Designing a minibinder against a bacterial Activator of Hsp90 ATPase-like protein

A phenylalanine stands on a helix of the target, a bacterial Activator of Hsp90 ATPase-like protein, beside a strand whose backbone is open for pairing. Our binder has 76 residues. Every structure here is computed, and every verdict on binding is drawn from those models, with nothing measured.

Target sequence: MGKIEHEVWIDAAPERIYELLRSAEGISTWWDQQTKVDTSEGVVFEHSPGPEHGVVQFLVLESQPALIRWKCISKHPPDVPASEWTGTEIQFHIGSRSTSVPATQKWAAEFPIQTVLKLKHLGWQEGAKFLPFCNFAWAAVLTNLTKRAVGGDA

Starting binder: MKSLVEKIKEDFPQKSDEELKEIIKERFAGKYTASFLIRPDGIYLKLTIKNEKGEKVEGEWKITDEDIEEIREILR

A model of the two together, with the target as the first chain:
Amino acid sequence: MGKIEHEVWIDAAPERIYELLRSAEGISTWWDQQTKVDTSEGVVFEHSPGPEHGVVQFLVLESQPALIRWKCISKHPPDVPASEWTGTEIQFHIGSRSTSVPATQKWAAEFPIQTVLKLKHLGWQEGAKFLPFCNFAWAAVLTNLTKRAVGGDA
Amino acid sequence: MKSLVEKIKEDFPQKSDEELKEIIKERFAGKYTASFLIRPDGIYLKLTIKNEKGEKVEGEWKITDEDIEEIREILR
Repeated sequence: MGKIEHEVWIDAAPERIYELLRSAEGISTWWDQQTKVDTSEGVVFEHSPGPEHGVVQFLVLESQPALIRWKCISKHPPDVPASEWTGTEIQFHIGSRSTSVPATQKWAAEFPIQTVLKLKHLGWQEGAKFLPFCNFAWAAVLTNLTKRAVGGDA
Repeated sequence: MKSLVEKIKEDFPQKSDEELKEIIKERFAGKYTASFLIRPDGIYLKLTIKNEKGEKVEGEWKITDEDIEEIREILR
């Protein structure tokens, strides 16, 4: 099974990151517009990346300050990247690190604790043709998350 | 300005351009997945490369938008 993993260091408190990830309103500030829908299977975030992509549905499996887990339950035509997301799981692991680590010395005096956010997008089928595209798309989206978390507009 | 392959080659001069491009292709092919390190000062590419002694060594290189386009070209 294929996976995408990104590690993000953010000059913001972990609680701020959790707030930006736990609600449709929060997610909409750094990613595409999302709405919350309550269903018999649980809370679903409906993600609208654009009219040609359709609505992507994430079933919220877990939402805790240290860990958020979504399952993609929507289906899409094979010619869009989201077609390969069905059944995959997206995880946000929210932790922290000391900025006193020598490799990041420029941050040590200004923000002694950074958030470490790890994105994992798991369960890609072997040979997924959109995995490289989505890898880069995740990096761009996570960069926007960092800008939003530290108070910058995109 | 140095290309991404040239930056990596400075740390791994025993690798040919084609070997480094293949390592990049395998990293992004889905099974081993690229890890971008997104830090306040920029984005970094992390790779594991065998040195001349056959040991696996991790390297990190700060990448620009031009380097990202170079990776896209390599993957095409």

That phenylalanine is the target's Phe136, covered by side chains from two binder helices and the binder's first strand. This strand also pairs with the target's, from His6 to Trp9. Each step makes swaps in the binder and is compared with the parent sequence, the best design so far.

What happens with G30A, F36Y, P40G and L75M? Gly30 grazes the target's Lys3, Phe36 lies against its His6, Phe136 and Ala139, Pro40 meets its Trp9 and Asp11, and Leu75 its Phe136.

Prediction: Affinity is much lower. No reliable complex emerges, and the blame cannot be divided among the swaps.

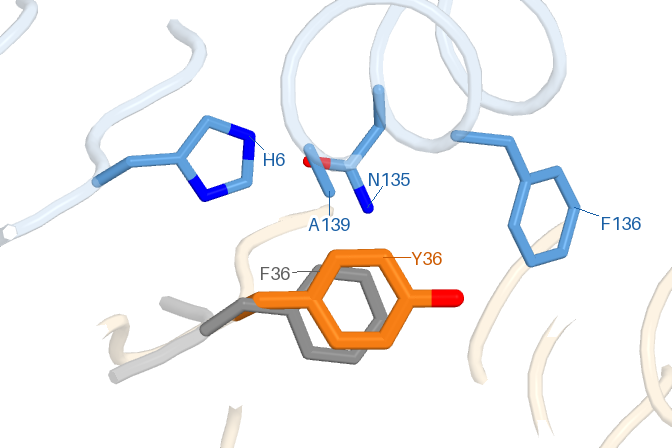
F36Y near the target's His6, Phe136 and Ala139, with the old side chain gray, the new one orange and target residues blue. Only one of the repeated predictions is pictured each time, with dashes for its possible hydrogen bonds; the text follows the consensus of the predictions, so the two can differ.

How about F28S, F36I and L37G? Phe28 on the second helix touches the target's Asn135 and Phe136, as Phe36 touches Phe136, while Leu37 rests on its Glu7.

Prediction: Affinity is lower, and the binder's placement is uncertain. Losing both rings may uncover Phe136, and glycine may loosen the strand.

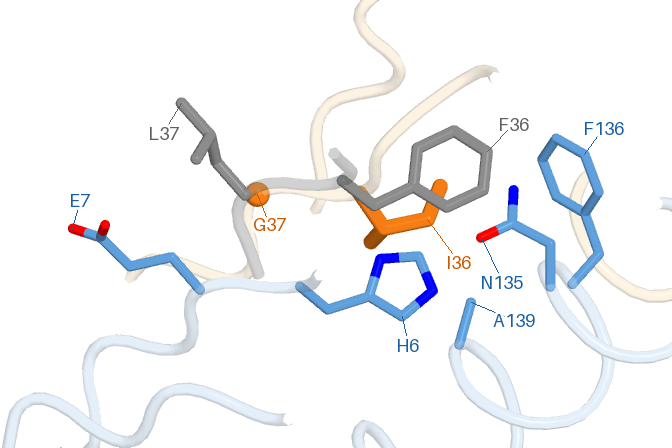
F36I and L37G near the target's His6, Glu7 and Phe136.

What does D41E do? The binder's Asp41 sits in a loop without lasting contact with the target.

Prediction: Affinity is about the same. Glutamate keeps the charge and likewise stays out of the interface. The parent sequence keeps aspartate.

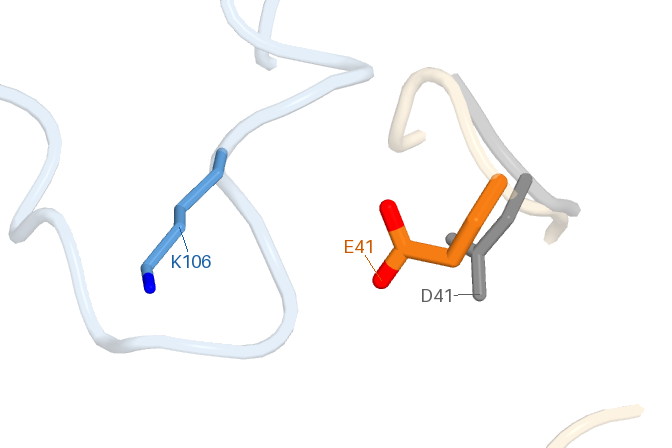
D41E with the target's Lys106.

What follows from F36L, I38V, R39K and I68F? Phe36 and Ile68 touch the target's Phe136, Ile38 reaches its Val8, Ala139 and Leu142, and Arg39 lies along its Trp9.

Prediction: Affinity comes out lower, with no dependable pose. Smaller side chains at 36 and 38 could leave gaps, though neither swap is isolated.

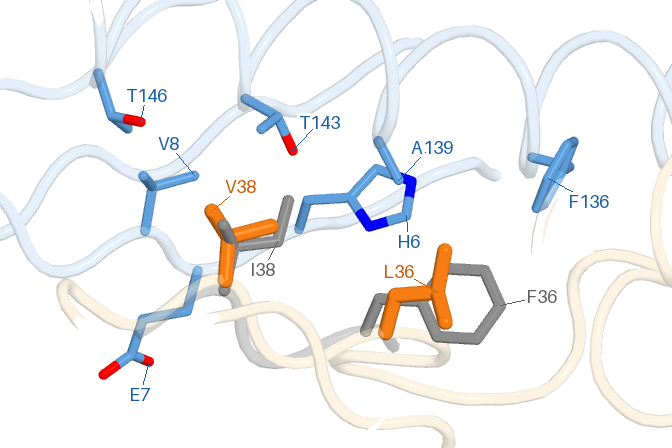
I38V and F36L near the target's Val8, Phe136 and Ala139.

Suppose we make S35A, F36Y and R39L? Along the binder's first strand, Ser35 brushes the target's Glu5 and His6, Phe36 spans His6 and the helix, and Arg39 meets Trp9.

Prediction: Much lower affinity results, and the model cannot settle the complex. Tyrosine at 36 is shared with the first step, which makes it a suspect.

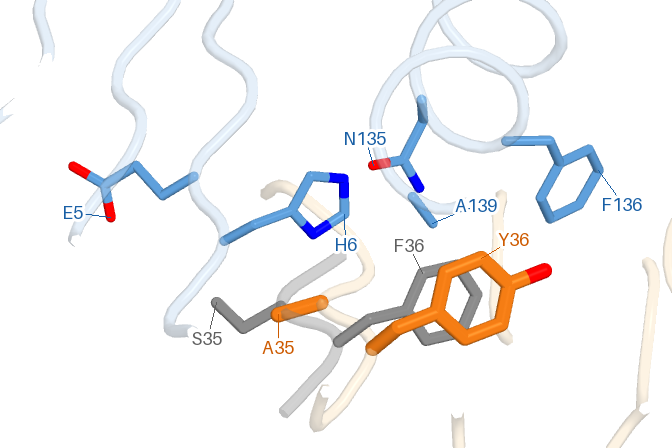
F36Y and S35A near the target's Glu5, His6 and Phe136.

And F36H alone? Phe36 makes backbone hydrogen bonds with the target's His6 and Glu7 while its ring touches His6, Phe136 and Ala139.

Prediction: Affinity is lower. The new contacts are uncertain, but a smaller, polar ring probably suits this largely nonpolar spot less well.

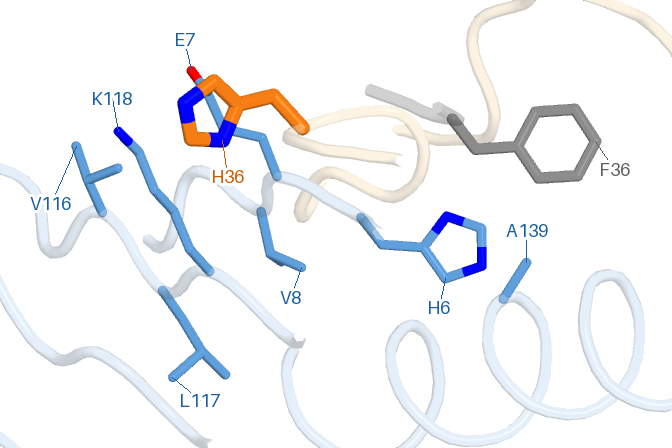
F36H laid onto the earlier design's pose, near the target's His6, Val8 and Ala139.

Where do I38N, R39W, P40V and R72Q take us? Ile38 contacts the target's Val8, Ala139 and Leu142, Arg39 and Pro40 its Trp9, and Arg72 its Phe136.

Prediction: They give lower affinity and no trustworthy pose. Asparagine among nonpolar neighbors is one possible cause.

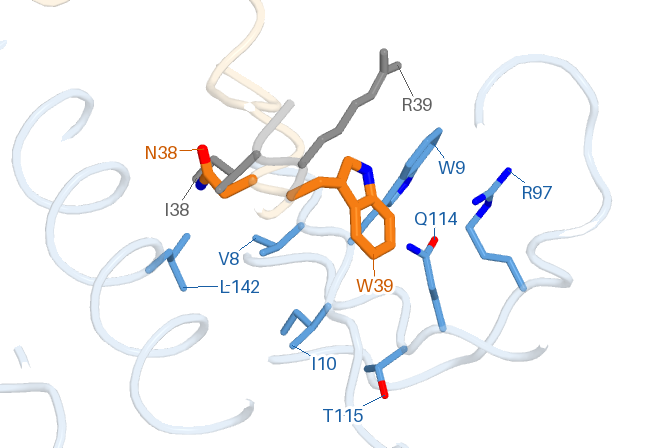
I38N and R39W laid onto the earlier design's pose, near the target's Val8, Trp9 and Leu142.

What of T33L, D41E, K50P and I68L? Thr33, in a loop, hydrogen bonds to the backbone of the target's Lys3, and Ile68 on the third helix touches its Phe136. Asp41 and Lys50 make no regular contact.

Prediction: Affinity is higher, and all four swaps enter the parent sequence. Leu33 lies against the target's Lys3 and Glu5, Leu68 still meets Phe136, and the binder's Ala34 gains a backbone hydrogen bond to Asn135. A better seated loop may contribute.

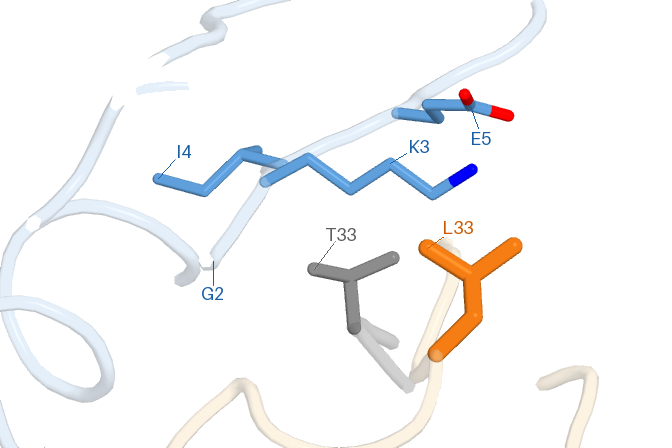
T33L near the target's Lys3, Ile4 and Glu5.

What comes of N51D, K56E and I63L? These binder positions, in the second strand, third strand and a loop, have no persistent contact with the target.

Prediction: Affinity is much higher, and the parent sequence takes all three. The new residues also stay clear of the target, so contacts do not explain the gain. The binder's fold or more negative charge might matter.

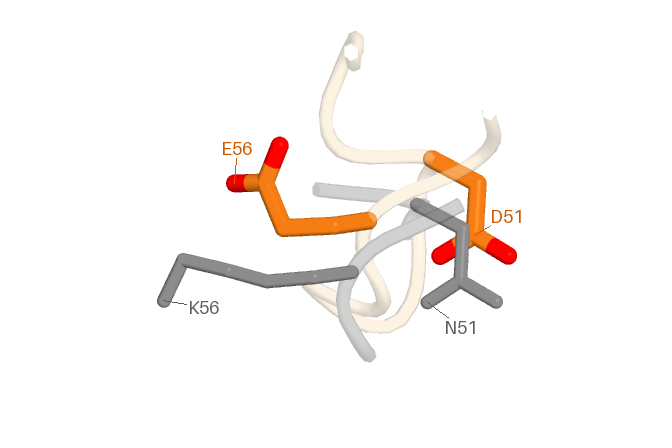
N51D and K56E, with no target residue close enough to draw.

How do L33F, A34E and I43F fare? Leu33 now touches the target's Lys3, Ile4 and Glu5, Ala34 bonds to its Asn135, and Ile43 skims its Thr143.

Prediction: Affinity is far lower, with no convincing complex. Each swap adds bulk, so crowding is plausible.

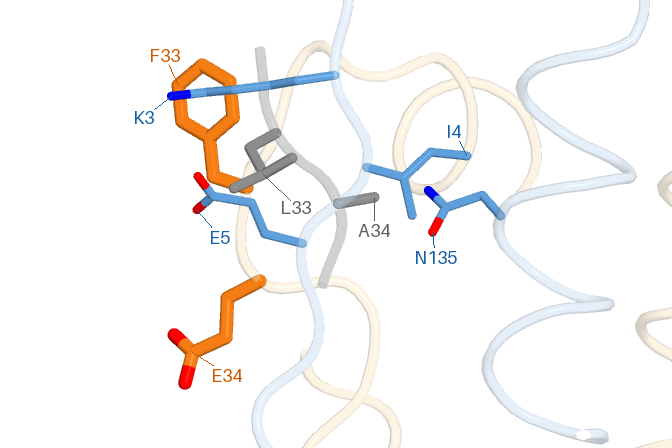
L33F and A34E near the target's Lys3, Glu5 and Asn135.

What about L33T by itself? Leu33 covers the target's strand from Lys3 to Glu5.

Prediction: Lower affinity follows. Threonine regains the hydrogen bond to Lys3's backbone and touches Ile4, but no longer rests against Lys3 and Glu5. Leucine's broader contact seems worth more than that bond.

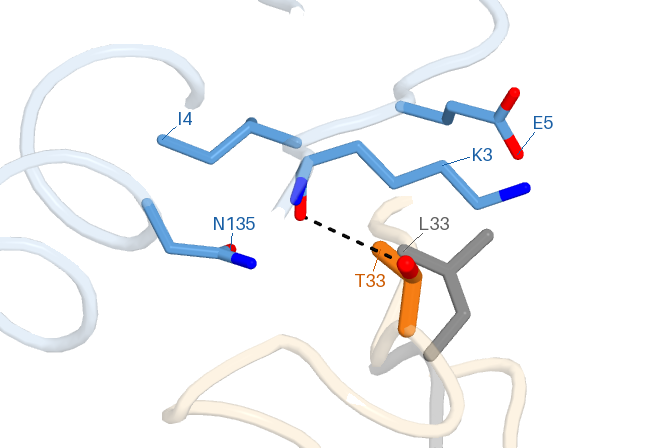
L33T near the target's Lys3, Ile4 and Glu5.

What if we combine F28N, L33F and L37Y? Phe28 now meets the target's Pro132 and Asn135, Leu33 lies along its strand, and Leu37 just reaches its Glu7.

Prediction: Affinity is much lower. Asn28 touches Pro132 and hydrogen bonds to Asn135, but Phe33 and Tyr37 lose touch with the target. Hydrogen bonds from the binder's Ala34, Ser35 and Phe36 disappear. New contacts elsewhere, including Arg39 with the target's Glu7, suggest a shifted, poorer fit.

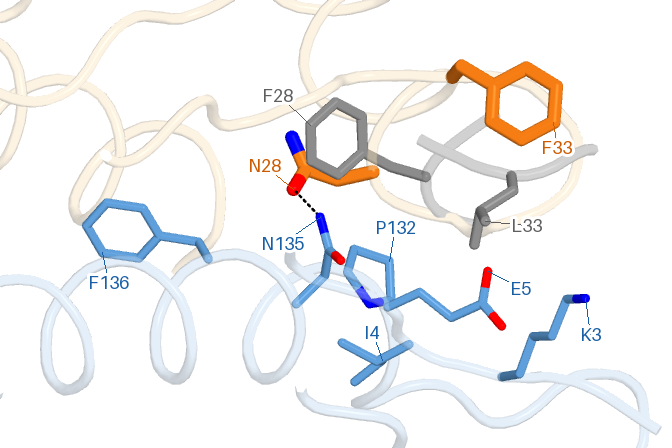
F28N and L33F near the target's Lys3, Pro132 and Asn135.

What do L33V, S35A and L75F bring? Leu33 rests on the target's strand, Ser35 now hydrogen bonds to the backbone of its Glu5, and Leu75 grazes its Pro132.

Prediction: They bring far lower affinity. Phe75 settles against Pro132, but Val33 loses contact, Ala35 only brushes the strand, and Ala34's bond to Asn135 goes. The losses around the loop probably outweigh the gain.

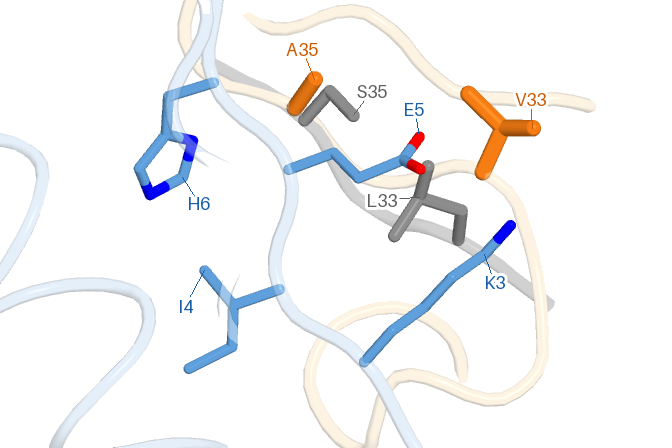
L33V and S35A near the target's Lys3, Glu5 and His6.

How does R27N compare? Arg27, on the binder's second helix, has no sustained contact with the target.

Prediction: Affinity is higher, so Asn27 joins the parent sequence. It makes no contact either, and the binder's Ile38 loses touch with the target's Leu142. The contacts leave this gain unexplained.

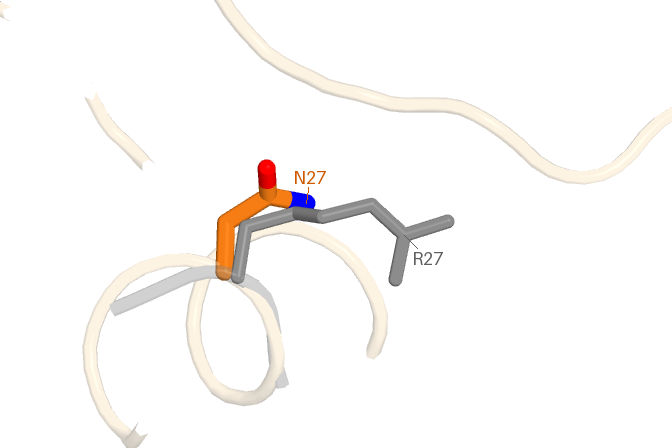
R27N, with no target residue close enough to draw.

What is the effect of A34V? The binder's Ala34 hydrogen bonds through backbone to the target's Asn135.

Prediction: Affinity is much lower. Valine keeps the bond and adds side-chain contact with Asn135. This spot probably has little room, which would also fit the earlier result with glutamate.

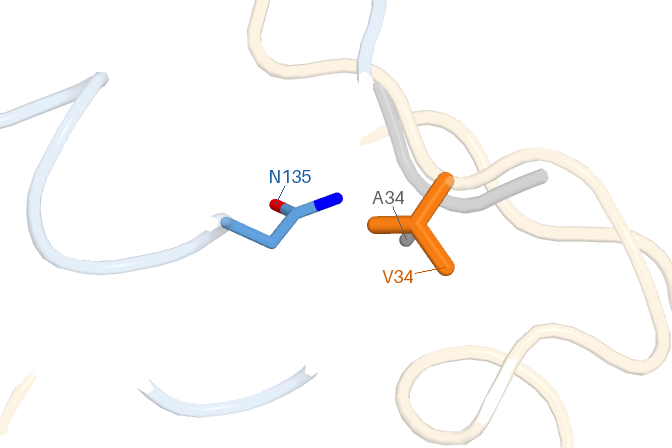
A34V beside the target's Asn135.

And F36Y on its own? Phe36 still pairs with the target's strand and touches its His6, Phe136 and Ala139.

Prediction: Affinity is far lower, although tyrosine keeps the same contacts. Its hydroxyl may be crowded or buried without a partner. Every design that replaces Phe36 fares worse, suggesting that both shape and nonpolar character matter.

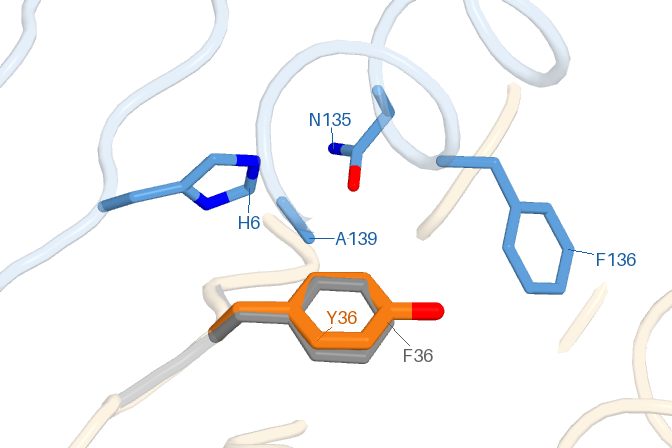
F36Y near the target's His6, Phe136 and Ala139.

The best design carries R27N, T33L, D41E, K50P, N51D, K56E, I63L and I68L. Its modelled interface is confident, and its predicted affinity is much higher than at the start.

Final binder: MKSLVEKIKEDFPQKSDEELKEIIKENFAGKYLASFLIRPEGIYLKLTIPDEKGEEVEGEWKLTDEDLEEIREILR

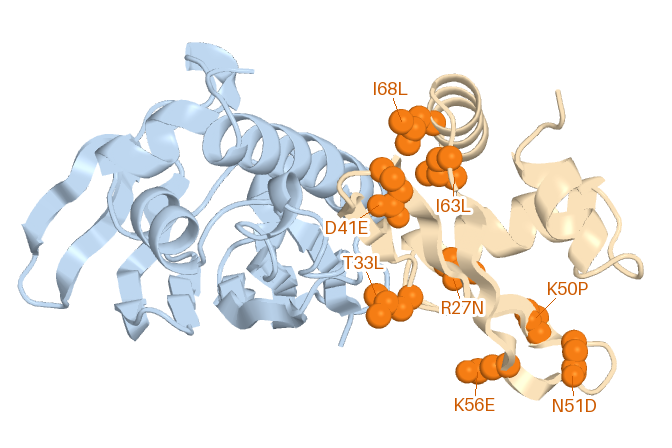
The final complex, with the target pale blue, the binder pale orange and side chains that differ from the start as orange spheres.

What does this target want? The predictions favor a binder strand paired with the target's from Glu5 to Trp9, with phenylalanine at binder position 36, leucine at 33 and a small alanine at 34. Single swaps support those three choices.

With less direct evidence, they favor keeping Ser35 for its hydrogen bond, Ile38 against the target's Val8 and Ala139, and Arg39 and Pro40 against its Trp9. The binder's Leu68, Ile71 and Arg72 cover the target's Phe136, while Phe28 and Leu75 meet its Pro132. Positions outside the interface also deserve testing.

They disfavor polar rings at 36, extra bulk at 34, and trading leucine at 33 for threonine, or probably for valine or phenylalanine.